Varying an antibody Fv against an Actinoplanes DNA-binding protein

Target sequence: MGSRFVGAREIERWFGVSRQRVQQLIARPDWPAPCAVLAMGKIWLHEDIAAWAAEHRPELTPDDDPDDSGRPGA

Starting design, with each chain numbered sequentially: VH: QVHLVQSGAEVKEPGSSVTVSCKASGGSLSDFAISWVRQAPGQGLEWMGGIFDTNSVTTSAQRFQGRVTFTADESTTTVYMDLSSLRSDDTAVYYCARVGLDIDDGGNIYGDIGFDSWGQGTLVTVSS VL: EIVMTQSPATLSLSSGERATLSCRASRSIYDDLAWYQQKPGQAPRLLIYDASTLETGFSARFAGSGSGTEFTLTISSLQSEDSAIYYCQQNVQLFRYTFGQGTKVEIK

The structures and binding outcomes described here are computer predictions, not laboratory measurements.

1. Q: The starting sequence is the first working design, and its light-chain Phe95 (CDR-L3) rests against target Ile43. Does changing phenylalanine 95 to isoleucine strengthen predicted binding? A: No, it stays about the same, and the change is not kept. Isoleucine meets target Phe5 instead, while some hydrogen bonds elsewhere disappear or change hands. Trading one hydrophobic partner for another suggests that an aromatic ring is not essential here.

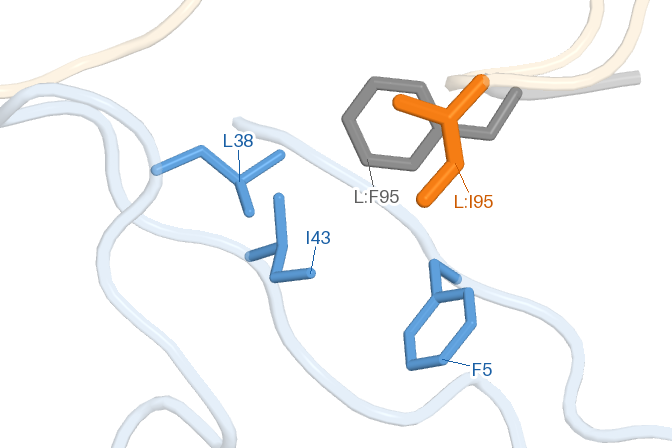
Light-chain phenylalanine 95 to isoleucine near target Phe5, Leu38 and Ile43, with the old side chain gray, the new one orange and target residues blue. Each close-up shows one of several predicted models, with close polar atoms joined by dashes; a bond that most other predictions lack is treated as absent in the text.

2. Q: Heavy-chain Thr59 (CDR-H2) only grazes target Ser3 and Phe5. What is your best estimate: does threonine 59 to serine strengthen, weaken or preserve binding? A: Preserves it, by this estimate, so the working design stands. Serine makes no lasting target contact, and light-chain Arg96 settles against target Arg4. The missing methyl group probably contributed little.

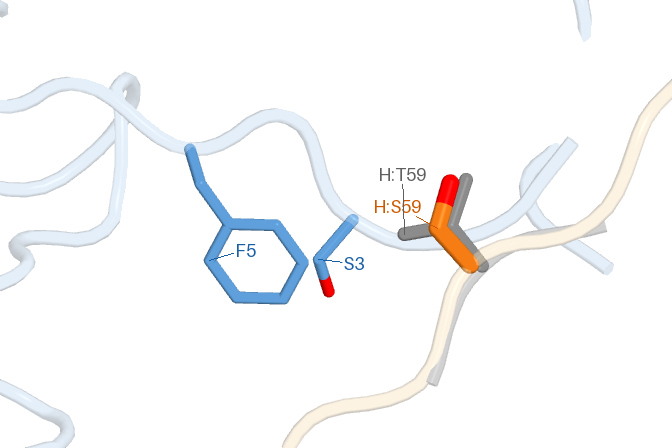
Heavy-chain threonine 59 to serine, with target Ser3 and Phe5.

3. Q: Heavy-chain Asp53 (CDR-H2) lies against target Leu38, and light-chain Arg96 (CDR-L3) hydrogen-bonds to the backbone of target Ser3. Do aspartate 53 to alanine and arginine 96 to threonine leave predicted binding better or worse? A: Neither; it looks about equal, and both are set aside. Alanine still reaches Leu38, a contact that needs no charge. Threonine loses touch with the target, suggesting that the Ser3 bond is dispensable.

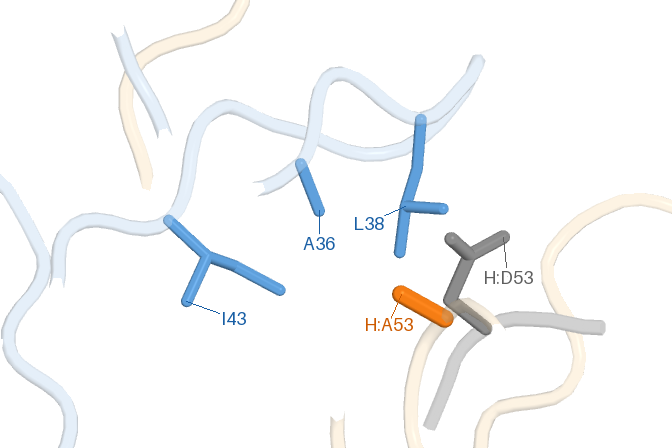
Heavy-chain aspartate 53 to alanine, with target Ala36, Leu38 and Ile43.

4. Q: In CDR-L3, the backbone of light-chain Asn91 hydrogen-bonds to target Arg9, and light-chain Arg96 bonds to target Ser3. Do asparagine 91 to glutamate and arginine 96 to tyrosine strengthen modelled binding? A: No, it is essentially unchanged, and neither is kept. Neither new residue holds a steady target contact. Heavy-chain Thr59 gains packing on target Phe5 and heavy-chain Tyr110 a hydrogen bond to target Gln23, which may offset the losses.

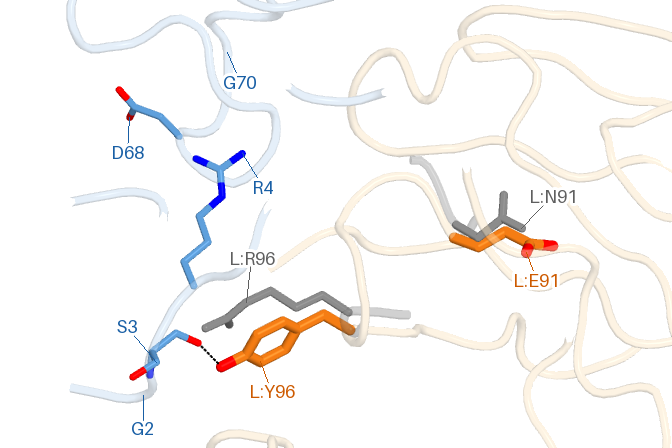
Light-chain arginine 96 to tyrosine and asparagine 91 to glutamate, with target Gly2, Ser3, Arg4, Asp68 and Gly70.

5. Q: Heavy-chain Gly106 (CDR-H3) hydrogen-bonds through its backbone to target Lys42. Would you estimate that glycine 106 to valine strengthens, weakens or preserves binding? A: Preserves it, by this estimate, and glycine stays. Valine gives up the bond and merely brushes target Gln23 and Lys42, so this bond appears to carry little weight by itself.

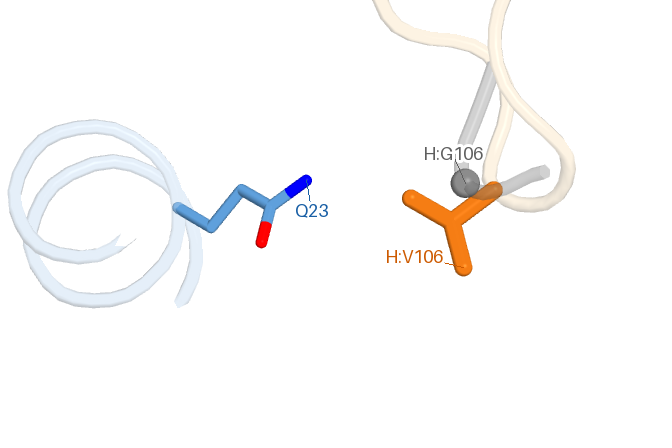
Heavy-chain glycine 106 to valine, with target Gln23.

6. Q: Heavy-chain Gly107 (CDR-H3) shares a backbone-to-backbone hydrogen bond with target Lys42. Tell me whether glycine 107 to asparagine makes predicted binding better or worse. A: Neither; it is about level, and the change is dropped. The bond, which needs no particular side chain, survives, perhaps explaining the tolerance. Heavy-chain Gly106 loses its own bond to Lys42, and heavy-chain Ile103 slips off target Gly41.

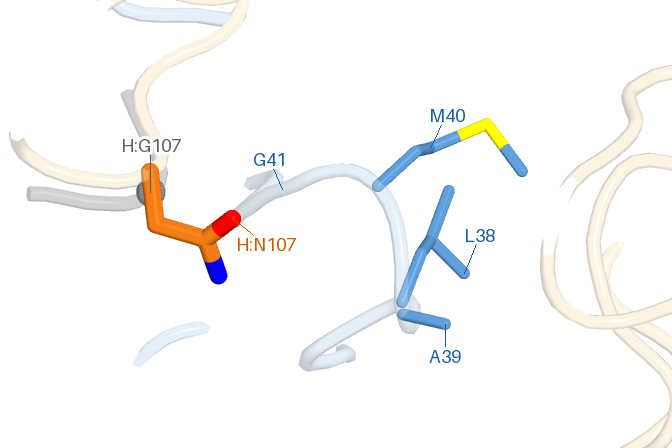
Heavy-chain glycine 107 to asparagine, with target Leu38, Ala39, Met40 and Gly41.

7. Q: Heavy-chain Leu101 (CDR-H3) presses against Met40 in a target loop. Does leucine 101 to glycine strengthen predicted binding? A: Yes, it does, and this variant becomes the working design. Glycine hardly reaches Met40, but heavy-chain Ile109 now packs there. Heavy-chain Asn108 moves from target Ala8 to Trp44, and heavy-chain Thr59 meets target Phe5. Although some other contacts go, the extra room or flexibility probably lets CDR-H3 settle more favorably.

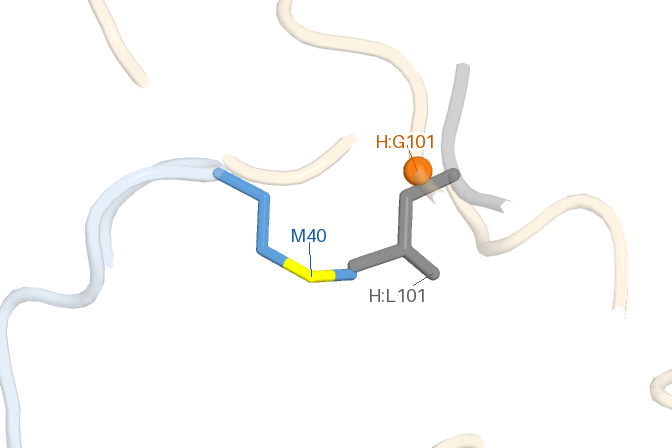
Heavy-chain leucine 101 to glycine, with target Met40.

8. Q: Heavy-chain Ser30 (CDR-H1) skims target Ala39, and heavy-chain Gly111 (CDR-H3) skims target Arg9 and Glu10. By your estimate, do serine 30 to alanine and glycine 111 to isoleucine strengthen, weaken or preserve binding? A: They weaken it, by this estimate, and are discarded. Alanine remains peripheral, while isoleucine packs against target Leu38, Met40 and Ile43. Heavy-chain Gly107 and Ile109 lose backbone bonds to target Lys42 and Ala8, respectively. The added bulk may displace the loop, though the two changes cannot be separated.

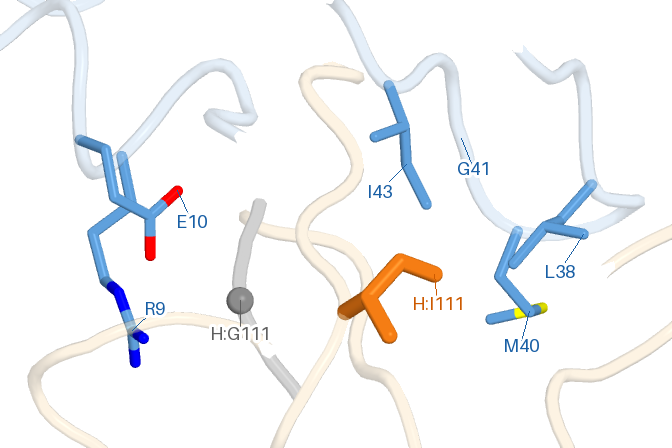
Heavy-chain glycine 111 to isoleucine, with target Arg9, Glu10, Leu38, Met40, Gly41 and Ile43.

9. Q: Heavy-chain Val57 (CDR-H2) sits against target Phe5, and heavy-chain Gly100 (CDR-H3) lightly touches target Met40. Do valine 57 to leucine and glycine 100 to arginine leave predicted binding better or worse? A: Better, and both enter the working design. Leucine keeps Phe5 and extends to target Ala36, while arginine still only grazes Met40. Heavy-chain Tyr110 and light-chain Leu94 gain backbone hydrogen bonds to target Arg9 and Glu10, respectively. Longer hydrophobic reach is a plausible reason, but neither change is tested alone.

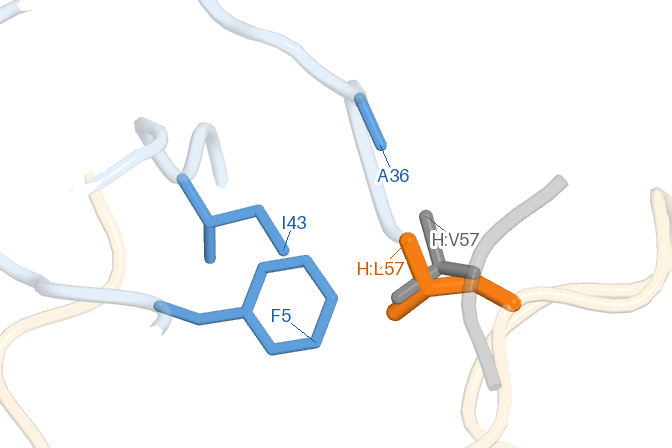
Heavy-chain valine 57 to leucine, with target Phe5, Ala36 and Ile43.

10. Q: Heavy-chain Asp104 (CDR-H3) rests against Gln23 on a target helix. Does aspartate 104 to lysine strengthen modelled binding? A: No, it gets weaker, so aspartate stays. Lysine finds no stable partner, heavy-chain Gly106 loses its bond to target Lys42, and heavy-chain Asn108 leaves target Ile26. The short acidic side chain may help seat the loop beside a helix that also carries the positive Arg19.

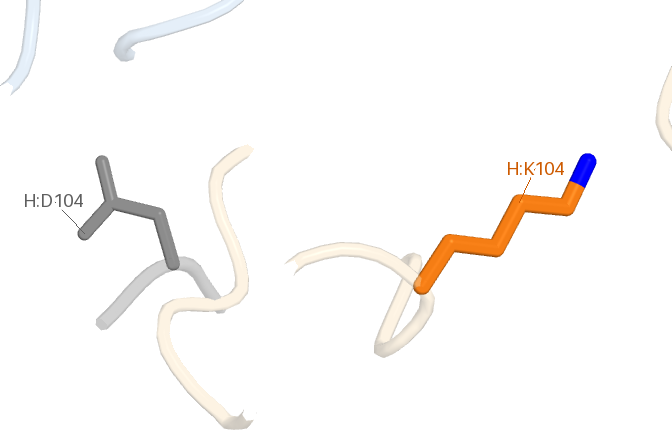
Heavy-chain aspartate 104 to lysine, with the old binder laid onto the new pose and no target residue near enough to draw.

11. Q: Heavy-chain Asn108 (CDR-H3) nestles against target Ile26 and Trp44, and light-chain Tyr30 (CDR-L1) against target Arg13. What is your estimate for asparagine 108 to phenylalanine with tyrosine 30 to aspartate: stronger, weaker or preserved binding? A: Much weaker, by this estimate, and the pair is rejected. The variant has no reliably predicted placement on the target, so its contacts cannot explain the result. Crowding by phenylalanine and loss of tyrosine's broad face are both possible causes.

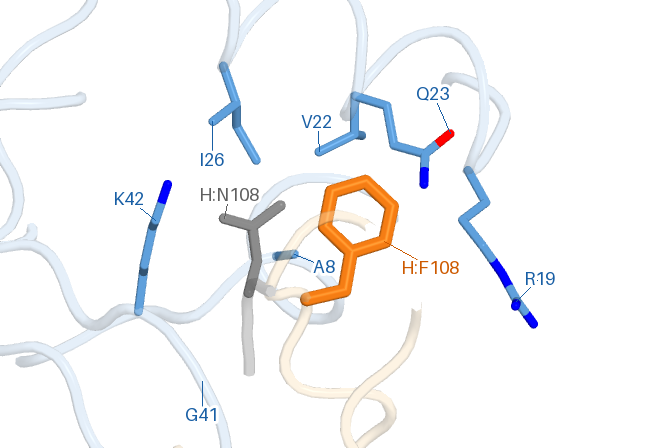
Heavy-chain asparagine 108 to phenylalanine, with target Ala8, Arg19, Val22, Gln23, Ile26, Gly41 and Lys42.

12. Q: In CDR-H3, heavy-chain Gly101 and Gly111 just brush target Met40 and Arg9, respectively. Tell me whether glycine 101 to leucine with glycine 111 to leucine makes predicted binding better or worse. A: Worse, and both glycines remain. Heavy-chain Leu101 regains Met40, while Leu111 adds little contact. Heavy-chain Asn108 abandons target Ile26 and Trp44 for Ala8, and heavy-chain Asp104 leaves target Gln23. The loop seems to drift toward its starting arrangement, consistent with variant 7, though either leucine could contribute.

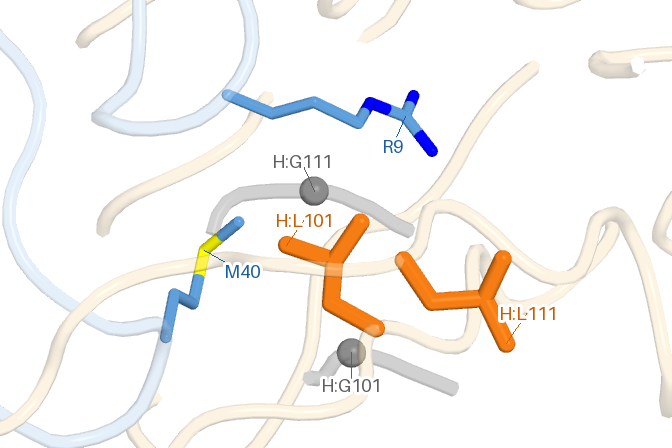
Heavy-chain glycine 101 to leucine and glycine 111 to leucine, with target Arg9 and Met40.

13. Q: In CDR-H3, heavy-chain Asp104 contacts target Gln23, while heavy-chain Tyr110 lies across target Ala8, Arg9, Glu12 and Arg19, hydrogen-bonding to Glu12 and the Arg9 backbone. Do aspartate 104 to leucine and tyrosine 110 to alanine strengthen predicted binding? A: No, it weakens, and neither is kept. Leucine shifts to Arg19, and alanine retains only a faint touch on Ala8. Losing tyrosine's ring and hydroxyl is probably costly, but replacing the aspartate may also matter, as in variant 10.

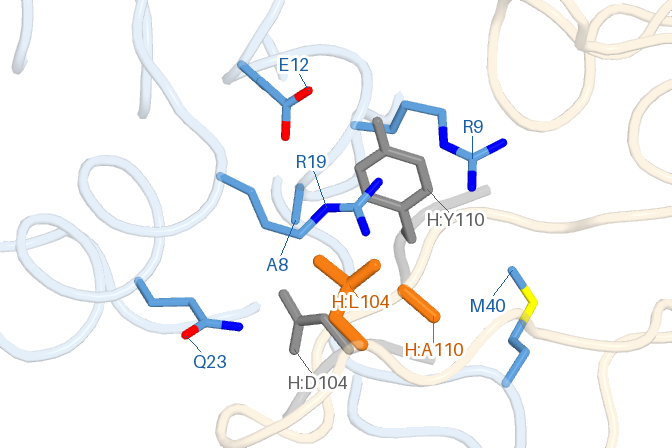
Heavy-chain tyrosine 110 to alanine and aspartate 104 to leucine, with target Ala8, Arg9, Glu12, Arg19, Gln23 and Met40.

14. Q: Heavy-chain Asp31 (CDR-H1) grazes target Ala39, and light-chain Phe95 (CDR-L3) now lies against target Leu38 and Met40. Would you estimate that aspartate 31 to threonine with phenylalanine 95 to leucine strengthens, weakens or preserves binding? A: Strengthens, by this estimate, and both join the working design. Threonine stays marginal. The new leucine meets target Phe5 and Ile43, while heavy-chain Leu57 and Ala33 take up Leu38 and Met40, respectively. These hydrophobic groups may fit together better, but isoleucine at 95 was neutral earlier, so leucine's shape, its new surroundings or the threonine could be responsible.

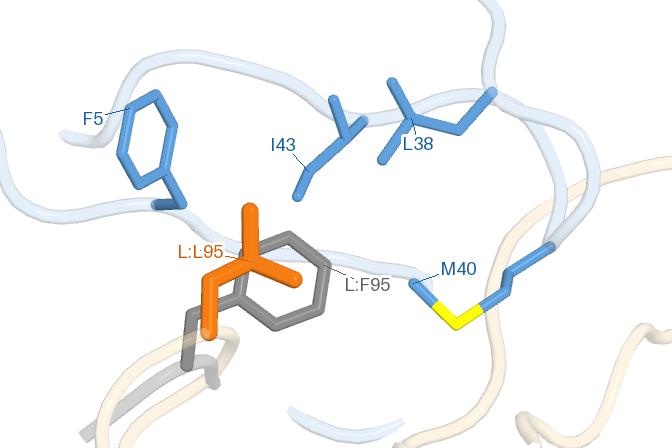
Light-chain phenylalanine 95 to leucine, with target Phe5, Leu38, Met40 and Ile43.

15. Q: Heavy-chain Gly101 (CDR-H3) has only slight contact with target Met40. Does glycine 101 to phenylalanine leave modelled binding better or worse? A: Worse, so glycine is retained. The ring packs against Met40, but heavy-chain Leu57 loses target Leu38, light-chain Leu95 loses target Ile43, and heavy-chain Tyr110 loses its hydrogen bond to target Arg19. Together with the leucine results, this suggests that bulk here gains a local contact at the expense of the wider fit.

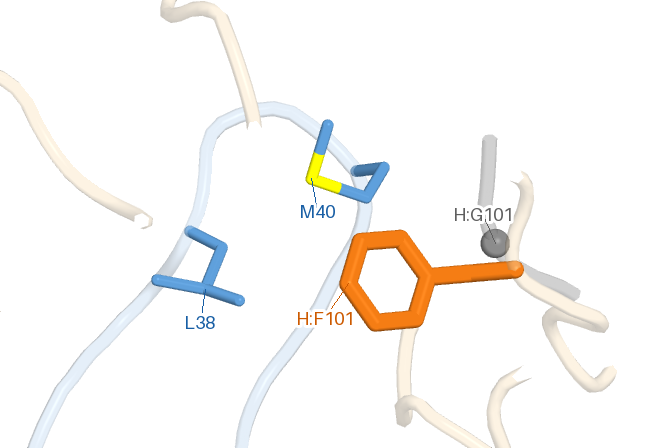
Heavy-chain glycine 101 to phenylalanine, with target Leu38 and Met40.

16. Q: Heavy-chain Leu57 (CDR-H2) covers target Phe5 and Leu38, and heavy-chain Gly111 (CDR-H3) skims target Arg9. Do leucine 57 to valine and glycine 111 to asparagine strengthen predicted binding? A: No, it becomes far weaker, and both are discarded. Valine keeps the same partners, asparagine packs on Arg9, and light-chain Leu95 loses target Ile43, which hardly explains so large a drop. The loop may need glycine's flexibility at 111, though the shorter valine could share the blame.

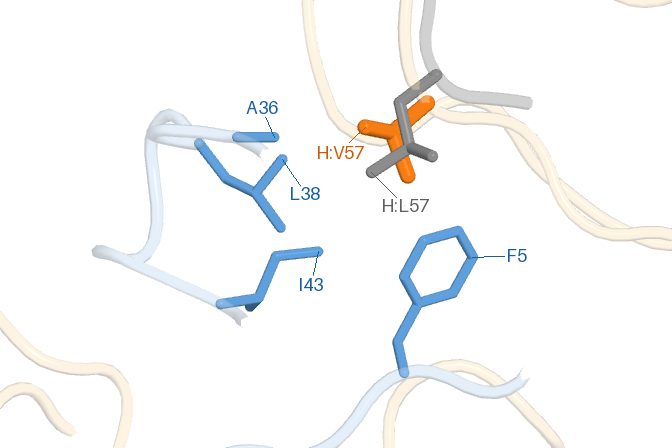
Heavy-chain leucine 57 to valine, with target Phe5, Ala36, Leu38 and Ile43.

17. Q: Heavy-chain Ser30 (CDR-H1) brushes target Ala39, while heavy-chain Tyr110 (CDR-H3) spans target Ala8, Arg9, Glu12 and Arg19, hydrogen-bonding to the latter two. By your estimate, do serine 30 to arginine and tyrosine 110 to arginine strengthen, weaken or preserve binding? A: They weaken it greatly, by this estimate, and are not kept. Heavy-chain Arg30 has no steady partner. Heavy-chain Arg110 makes a backbone bond with Arg9 but loses tyrosine's hydrogen bonds and puts positive charge against Arg19. Repulsion and the missing ring are likely causes, although position 30 may contribute.

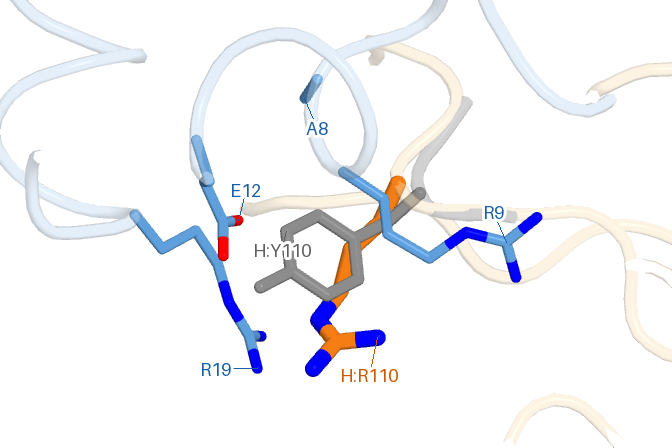
Heavy-chain tyrosine 110 to arginine, with target Ala8, Arg9, Glu12 and Arg19.

The best design overall is variant 14, which has a confidently modelled interface and is predicted to bind far better than the start. It carries heavy-chain aspartate 31 to threonine, valine 57 to leucine, glycine 100 to arginine and leucine 101 to glycine, plus light-chain phenylalanine 95 to leucine.

Final sequence: VH: QVHLVQSGAEVKEPGSSVTVSCKASGGSLSTFAISWVRQAPGQGLEWMGGIFDTNSLTTSAQRFQGRVTFTADESTTTVYMDLSSLRSDDTAVYYCARVRGDIDDGGNIYGDIGFDSWGQGTLVTVSS VL: EIVMTQSPATLSLSSGERATLSCRASRSIYDDLAWYQQKPGQAPRLLIYDASTLETGFSARFAGSGSGTEFTLTISSLQSEDSAIYYCQQNVQLLRYTFGQGTKVEIK

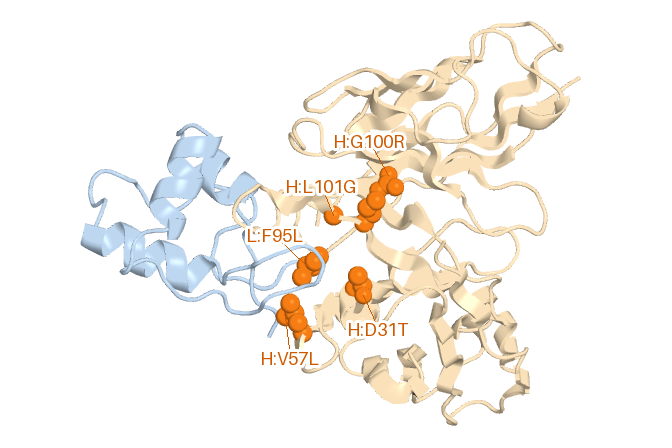
The final complex, with the target pale blue, the binder pale orange and side chains that differ from the start as orange spheres.

The predictions favor aliphatic side chains against the target's hydrophobic loop residues. Heavy-chain Leu57 and light-chain Leu94 and Leu95 cover Phe5, Leu38 and Ile43, while heavy-chain Ala33, Val99, Ile103 and Ile109 surround Met40. Heavy-chain Gly107 and Ile109 hold target Lys42 through backbone hydrogen bonds.

Against the target's helices, the favored design uses aromatic and polar groups. Heavy-chain Tyr110 hydrogen-bonds to target Glu12 and Arg19, heavy-chain Asp104 meets target Gln23, and heavy-chain Asn108 fits against target Ile26 and nearby Trp44. Light-chain Tyr30 rests on target Arg13, and light-chain Asp32 forms salt bridges with target Arg9 and Arg13. Light-chain Arg27 pairs with Asp67 in the target's tail.

The predictions argue against bulk at heavy-chain 101 and lysine at heavy-chain 104, both tested alone. With less certainty, because the changes came in pairs, they favor keeping heavy-chain Asn108, Tyr110 and Gly111 and light-chain Tyr30, and keeping positive charge away from target Arg19.